# Fitting a minibinder to a response regulator

An exposed hydrophobic patch bordered by charges poses a double problem: a partner must cover the nonpolar surface while compensating any polar groups that lose their water. This site, on a response regulator from an unclassified Oceanicaulis, combined methionine, phenylalanine, leucine and proline with a mostly acidic rim.

Target sequence: MTQSILFVEDDATDRMFLKLSLDDSNLDVEASYCEDGVQALEYLRSHEPPDLIVTDLSMPGMDGVELTQTLKSDESYCGIPVLMLSTSNNRSDVRRFYGKAGNAYIRKPDSPDGYQMVLSEISRFWFSVAESGA

Starting 68-residue minibinder: PSYFERVIDEVTRRIRERGDPDEVKRGLAVIEKYRPLLRRMVKLFDKEGKSFEEIVELVLDFVKRFSQ

Predicted structure:
């Protein structure tokens, strides 16, 4: 079965890295992309829920921690794993995310090449190893 | 020149105008290191309807980010 990921990322270049990294991979993943938390919530109301949500922290309007809190408080979405992919490794940001029941906080790679590794690792863990409520 | 080369020419021009010699050297090295990726980036952004200026700014941001 093809697995689905919703990426919530406001940076056009980072969205491009995710798209190209998936294209270069052998992962059987259907990806959708939203530019902020509000758009992500609208997407979720009008589509089948994804198997995994990956969000950036810093976004205009609703940030990634606020989005996480909203998703985890909603019976329709609380079973979907929510991962953070952020440039910040600030302990406060990491603690805030986990405090809202975030599932994994991942630092964005330092190079474009690192996105393939990140996608491979999160797909292997969440689609082959972990049991999720999605 | 191709659309991609026109984007890179403009990016290069702006890098040379703004940077000290070391910053310019690092920026140009990033362009050459990631040239195949940048070609794919420009193609995708153009297909998405981004303007020449928007694409130039995105490539400049890429170069700045990965030349640190």
């Amino acid at each position: 079965m093809t697995q689905s990921i919703l990426f919530v990322e406001d940076d056009a270049t980072d969205r491009m890295f995710l798209k190209l990294s998936l294209d270069d991979s052998n992962l059987d993943v259907e990806a959708s992309y939203c530019e902020d938390g509000v758009q992500a919530l609208e997407y979720l109301r009008s589509h089948e829920p994804p198997d995994l949500i990956v969000t950036d922290l810093s976004m205009p309007g609703m940030d990634g921690v606020e989005l996480t809190q909203t998703l985890k408080s909603d019976e329709s979405y609380c079973g979907i794993p929510v991962l953070m992919l952020s440039t910040s490794n600030n302990r406060s940001d990491v603690r805030r995310f986990y405090g809202k029941a975030g599932n994994a906080y991942i630092r964005k790679p330092d190079s474009p090449d690192g996105y393939q590794m990140v996608l491979s690792e999160i797909s292997r863990f969440w689609f082959s190893v972990a049991e999720s409520g999605a | 020149p191709s659309y991609f080369e026109r984007v890179i020419d403009e990016v290069t021009r702006r890098i040379r105008e703004r940077g000290d010699p070391d910053e310019v050297k690092r920026g140009l090295a990033v362009i050459e290191k990631y040239r195949p990726l940048l070609r794919r980036m420009v193609k995708l952004f153009d297909k998405e309807g981004k303007s020449f200026e928007e694409i130039v700014e995105l490539v400049l941001d890429f170069v700045k980010r990965f030349s640190q």

The binder faced the site with helices 2 and 3. All complexes were computed models, and all outcomes were predicted from them rather than measured. Each mutant was compared with the parent sequence, the best design up to that point.

## Mutant 1

The binder mutations P to S at position 1, L to Y at 44, D to N at 61 and F to V at 62 gave a predicted gain. On helix 2, Y44 kept the contact with target M16 and exchanged L20 for K19, which lost its salt bridge to binder E48. On helix 3, the smaller V62 lay against target T13 and F17 instead of F17 and P112, and binder L37 also reached F17. Positions 1 and 61 made no lasting contact. No mutation could be credited alone, and all four entered the parent sequence.

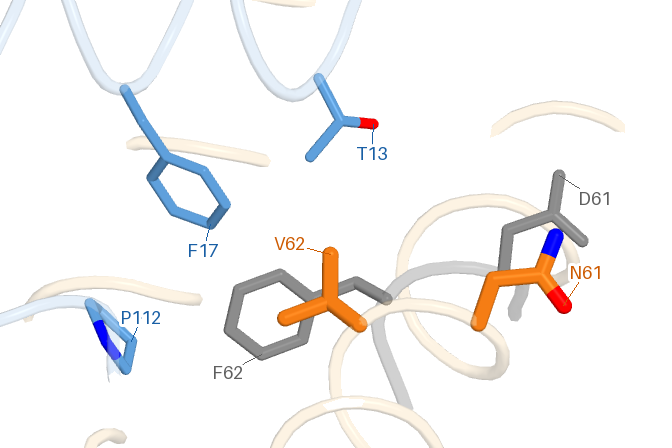
F to V at 62 and D to N at 61, with target T13, F17 and P112 (old side chains gray, new orange, target blue). Dashes in these pictures mark polar contacts in a single prediction; some don't hold up in repeat predictions, and the text doesn't count them.

## Mutant 2

Changing Y to F at position 34, R to Y at 40, Y to H at 44 and F to L at 45 was expected to hurt greatly. No reliable binding mode emerged. These helix 2 mutations removed the hydroxyl of Y34, a residue hydrogen-bonded to target D113, and the charge paired with target D24, but their effects could not be separated.

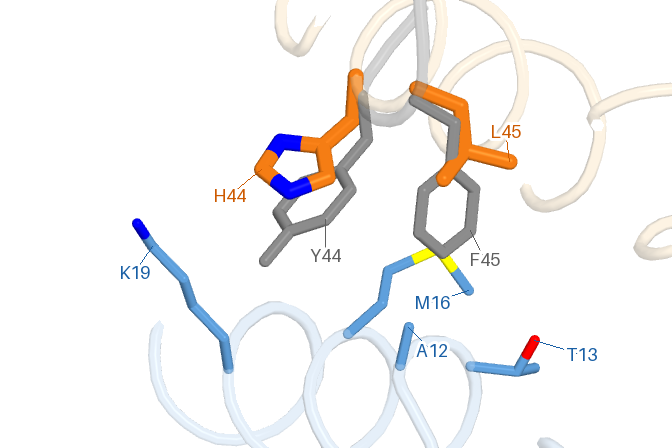
Y to H at 44 and F to L at 45, overlaid on the parent pose, with target A12, T13, M16 and K19.

## Mutant 3

With R to L at position 40, the modelled interaction became much weaker. Arginine had rested against target L20 and formed a salt bridge with D24, whereas leucine only grazed L20. This boundary between nonpolar and acidic surface apparently called for both length and positive charge.

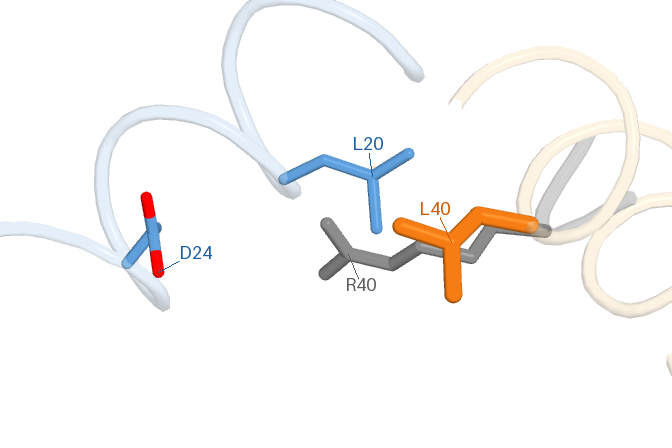
R to L at 40, with target L20 and D24.

## Mutant 4

Combining R to K at position 40, Y to G at 44, V to G at 62 and F to H at 66 brought a large predicted loss. Lysine preserved the bridge to target D24, and histidine still met F17, S111 and P112. The glycines, however, surrendered most of the packing at their positions, and binder R65 lost its hydrogen bond to target Y115. New contacts from binder M41 and E48 did not compensate. Glycine may also have loosened both helices.

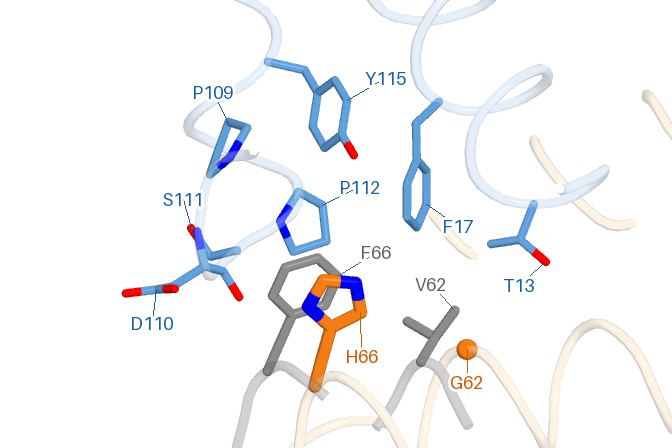
F to H at 66 and V to G at 62, with target T13, F17, P112 and Y115.

## Mutant 5

The mutant with R to E at position 65 was far inferior by the score. From helix 3, arginine had made a salt bridge to target D14 and a hydrogen bond to Y115. Glutamate kept neither, and D14 probably repelled it.

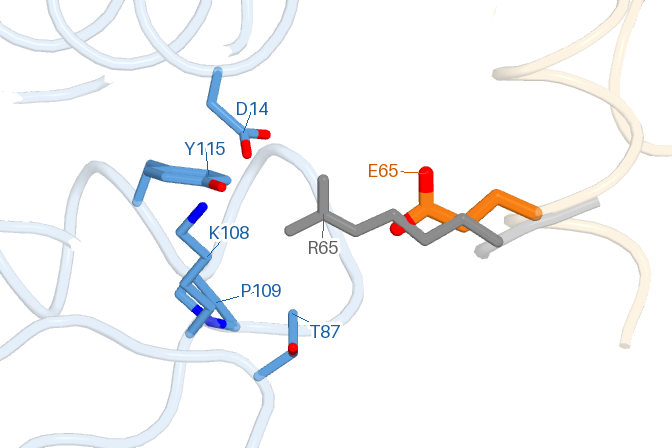
R to E at 65, with target D14, K108 and Y115.

## Mutant 6

E to R at position 57 left the predicted interaction essentially unchanged. Neither side chain engaged the target consistently from this part of helix 3, which plausibly explained why a charge reversal was tolerated. The mutation was not retained.

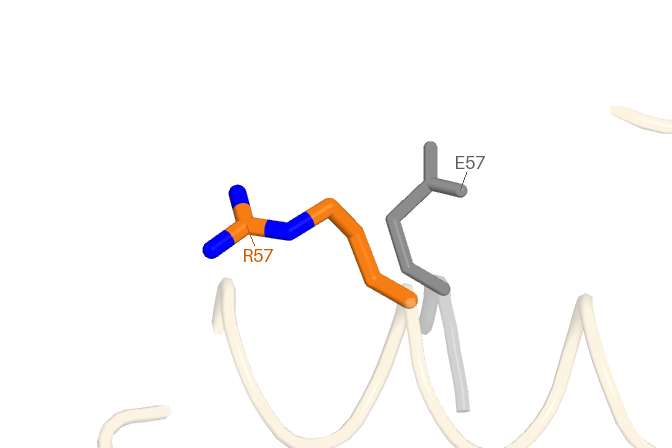
E to R at 57, with no target residue close enough to draw.

## Mutant 7

F to Y at position 45 caused a large predicted loss. Phenylalanine had covered target A12, T13 and M16. Tyrosine kept M16 and hydrogen-bonded to T13, but packing against A12 and T13 disappeared, as did the contact of binder V62 with T13. Although binder L37 gained target L20, accommodating the hydroxyl seemed to cost more than the new bond repaid.

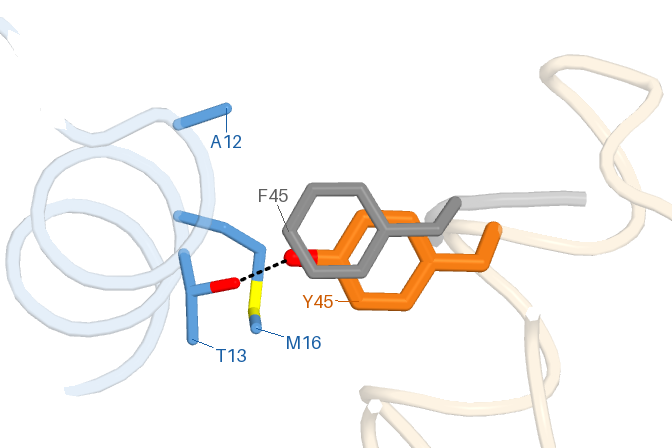
F to Y at 45, with target A12, T13 and M16.

## Mutant 8

Y to A at position 34, Y to I at 44, L to Q at 58 and F to M at 66 were together expected to hurt severely. The binder could not be placed with confidence. Removing three interface rings, two of them from target P112, was a plausible cause.

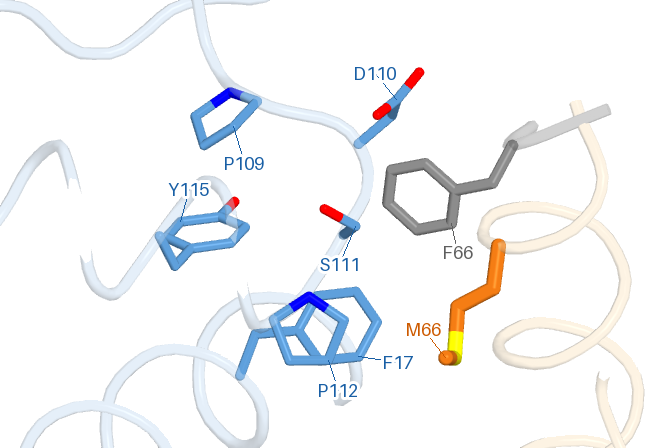
F to M at 66, with target F17, P112 and Y115.

## Mutant 9

After F to W at position 66, the modelled interaction weakened. Tryptophan, near the end of helix 3, still touched target F17, S111 and P112 but no longer D110. The larger ring probably fitted less well beside the target's loop.

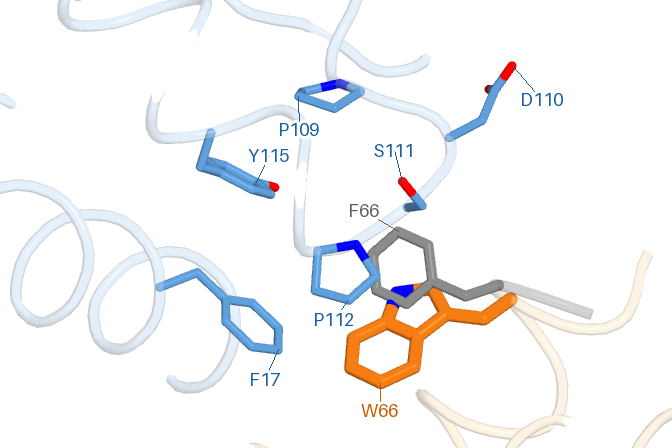
F to W at 66, with target F17, D110, S111 and P112.

## Mutant 10

Y to D at position 34 was inferior by the score. Tyrosine had leaned on target P112 and D113 and hydrogen-bonded to the latter, while aspartate held no persistent contact. It offered no ring to cover proline, and its charge was presumably unwelcome near D113.

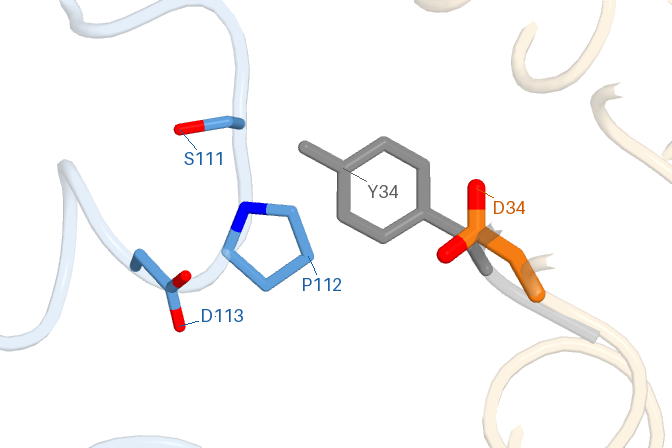
Y to D at 34, with target S111, P112 and D113.

## Mutant 11

L to Y at position 37, M to D at 41, V to T at 62 and R to G at 65 produced a large predicted loss. The geometry of the complex was uncertain. Likely liabilities included a charge where binder M41 had met target M16, and removal of the partner for target D14.

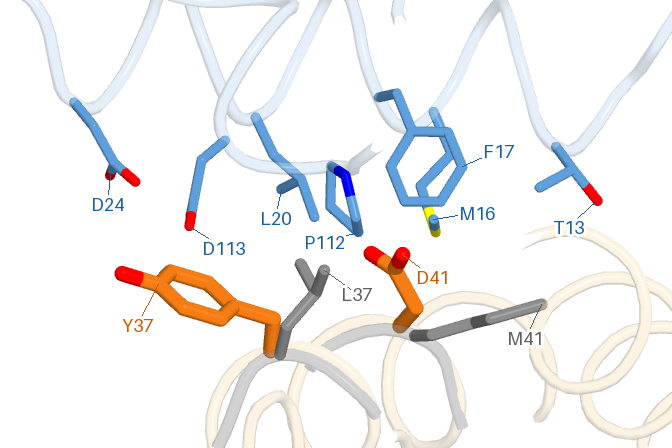
L to Y at 37 and M to D at 41, overlaid on the parent pose, with target M16, F17, L20 and P112.

## Mutant 12

On its own, F to M at position 66 was expected to hurt. Where the ring had spanned target F17 and D110 through P112, methionine merely brushed D110. Binder R65 also lost its hydrogen bond to target Y115, suggesting that the rigid ring helped to organize its neighbor.

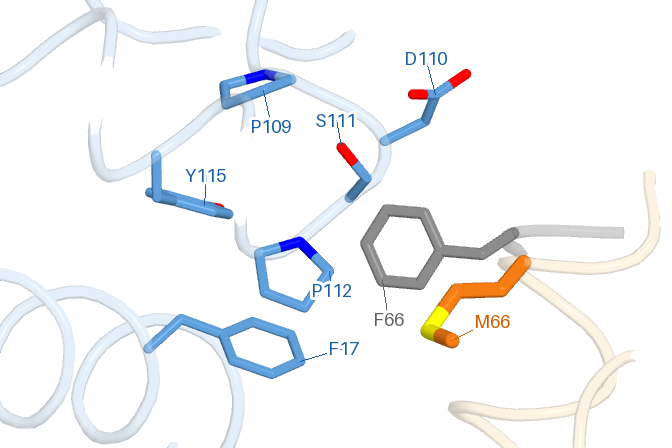
F to M at 66, with target F17, D110, P112 and Y115.

## Mutant 13

A mutant carrying Y to K at position 34, L to M at 37, F to L at 45 and L to T at 58 was far inferior by the score. It adopted no dependable orientation. The rings facing target P112 and M16 from positions 34 and 45 were gone, although no single cause could be assigned.

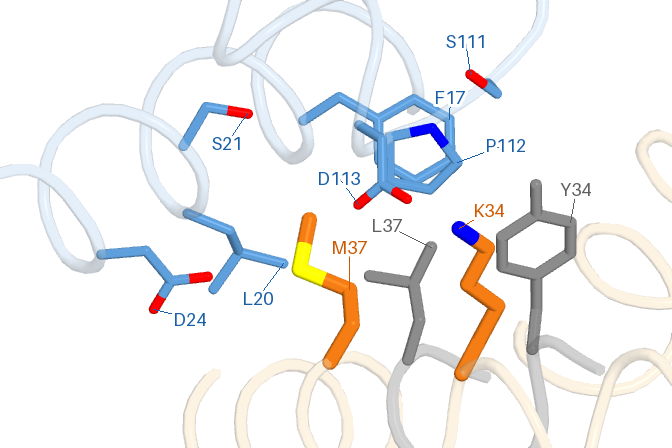
Y to K at 34 and L to M at 37, with target F17, P112 and D113.

## Mutant 14

With L to V at position 37, R to K at 40, Y to L at 44 and F to L at 66, the modelled interaction became far weaker. No convincing complex formed. Charge and nonpolar character were preserved, but every replacement was smaller, so together they may have left the interface underfilled.

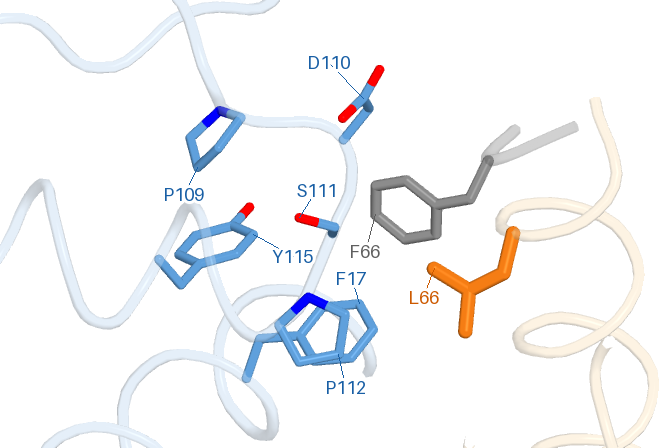
F to L at 66, with target F17, S111 and P112.

## Mutant 15

L to M at position 37, Y to F at 44, F to N at 45 and L to Y at 58 led to a large predicted loss. The new contacts could not be established reliably. One possible cause was a small, polar asparagine where phenylalanine had covered target A12 and M16.

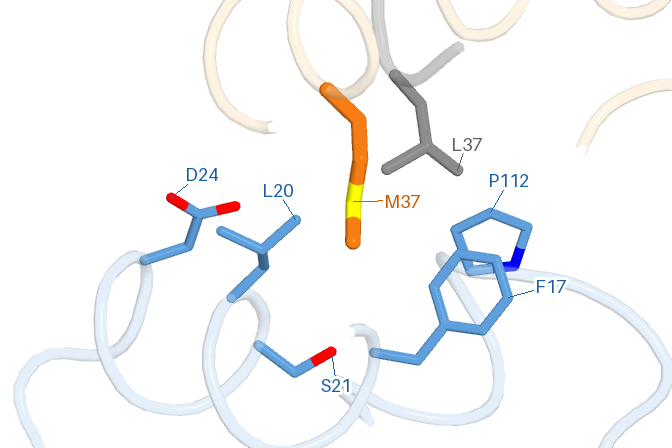
L to M at 37, with target F17, L20 and P112.

## Mutant 16

L to F at position 37 was expected to hurt. This helix 2 residue kept target F17 and P112 and added M16, while binder V62 lost target T13. The ring may have crowded an already filled space.

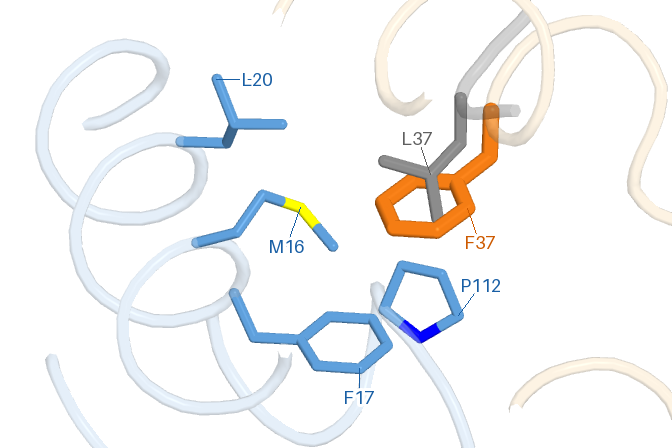
L to F at 37, with target M16, F17, L20 and P112.

## Mutant 17

V to F at position 30 was superior by the score. Valine, on helix 2, had made no stable contact, but phenylalanine reached target P112, joining binder Y34, L37 and F66 around it. Aromatic faces associate favorably with proline rings, so the gain probably came from covering P112 more fully. This mutant became the parent sequence.

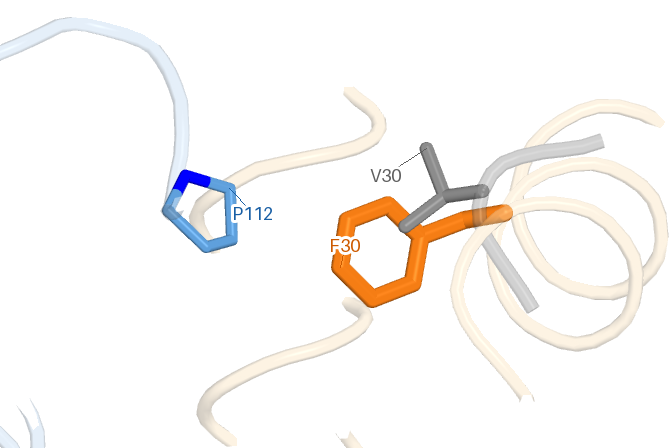
V to F at 30, with target P112.

## Mutant 18

F to Y at position 30, F to L at 45, E to I at 48 and R to E at 65 resulted in a large predicted loss. The binder's placement was unresolved. Reversing the charge opposite target D14 had been very costly alone and probably contributed again.

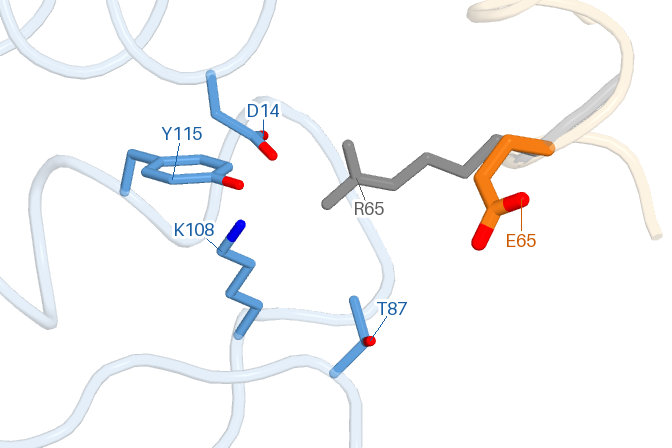
R to E at 65, overlaid on the parent pose, with target D14, K108 and Y115.

## Mutant 19

L to F at position 37, now in the parent sequence containing F30, again weakened the modelled interaction. The ring added target M16 to F17 and P112, this time with no contact lost elsewhere. The contacts alone therefore did not explain the result.

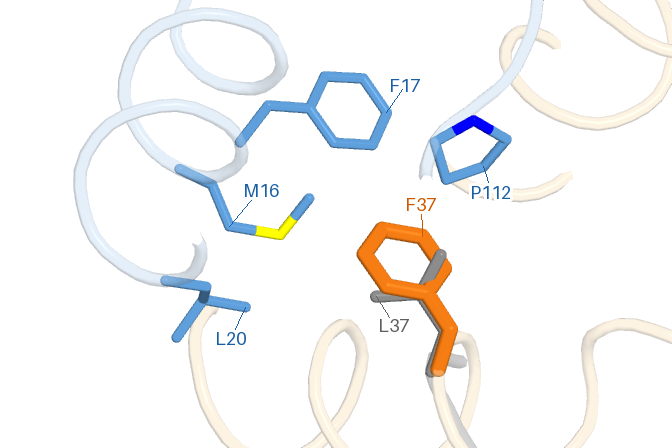
L to F at 37, with target M16, F17, L20 and P112.

## What the predictions favored

Mutant 17 was the best design, far superior by the score to the start. It carried P to S at position 1, V to F at 30, L to Y at 44, D to N at 61 and F to V at 62.

Final sequence: SSYFERVIDEVTRRIRERGDPDEVKRGLAFIEKYRPLLRRMVKYFDKEGKSFEEIVELVLNVVKRFSQ

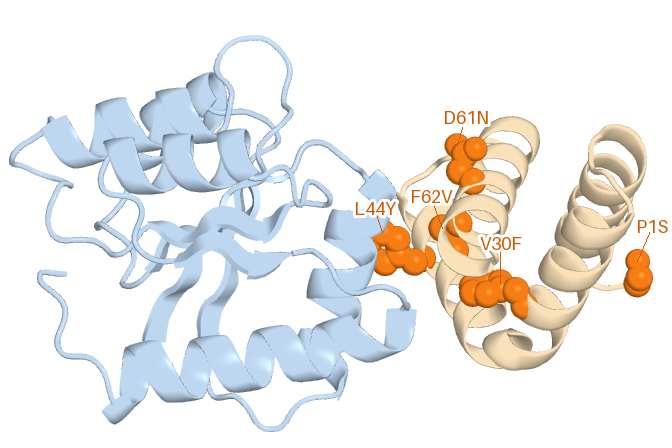
The final complex, with the target pale blue, the binder pale orange and side chains differing from the start as orange spheres.

The predictions favored a closely fitted nonpolar center. Binder F30, Y34, L37 and F66 surrounded target P112, and binder L37, V62 and F66 covered target F17. Binder M41, Y44 and F45 met target M16. Single mutations supported phenylalanine at 30, 45 and 66 and leucine at 37, whereas positions 41, 44 and 62 were never varied alone.

At the acidic rim, the models preferred side chains with both reach and complementary polarity: binder R40 for target D24, binder R65 for target D14 and Y115, and binder Y34 for target D113. The changes to avoid were removing those partners, placing acids opposite the aspartates, shrinking several interface residues at once, and adding bulk at 37 or 66 or a hydroxyl at 45.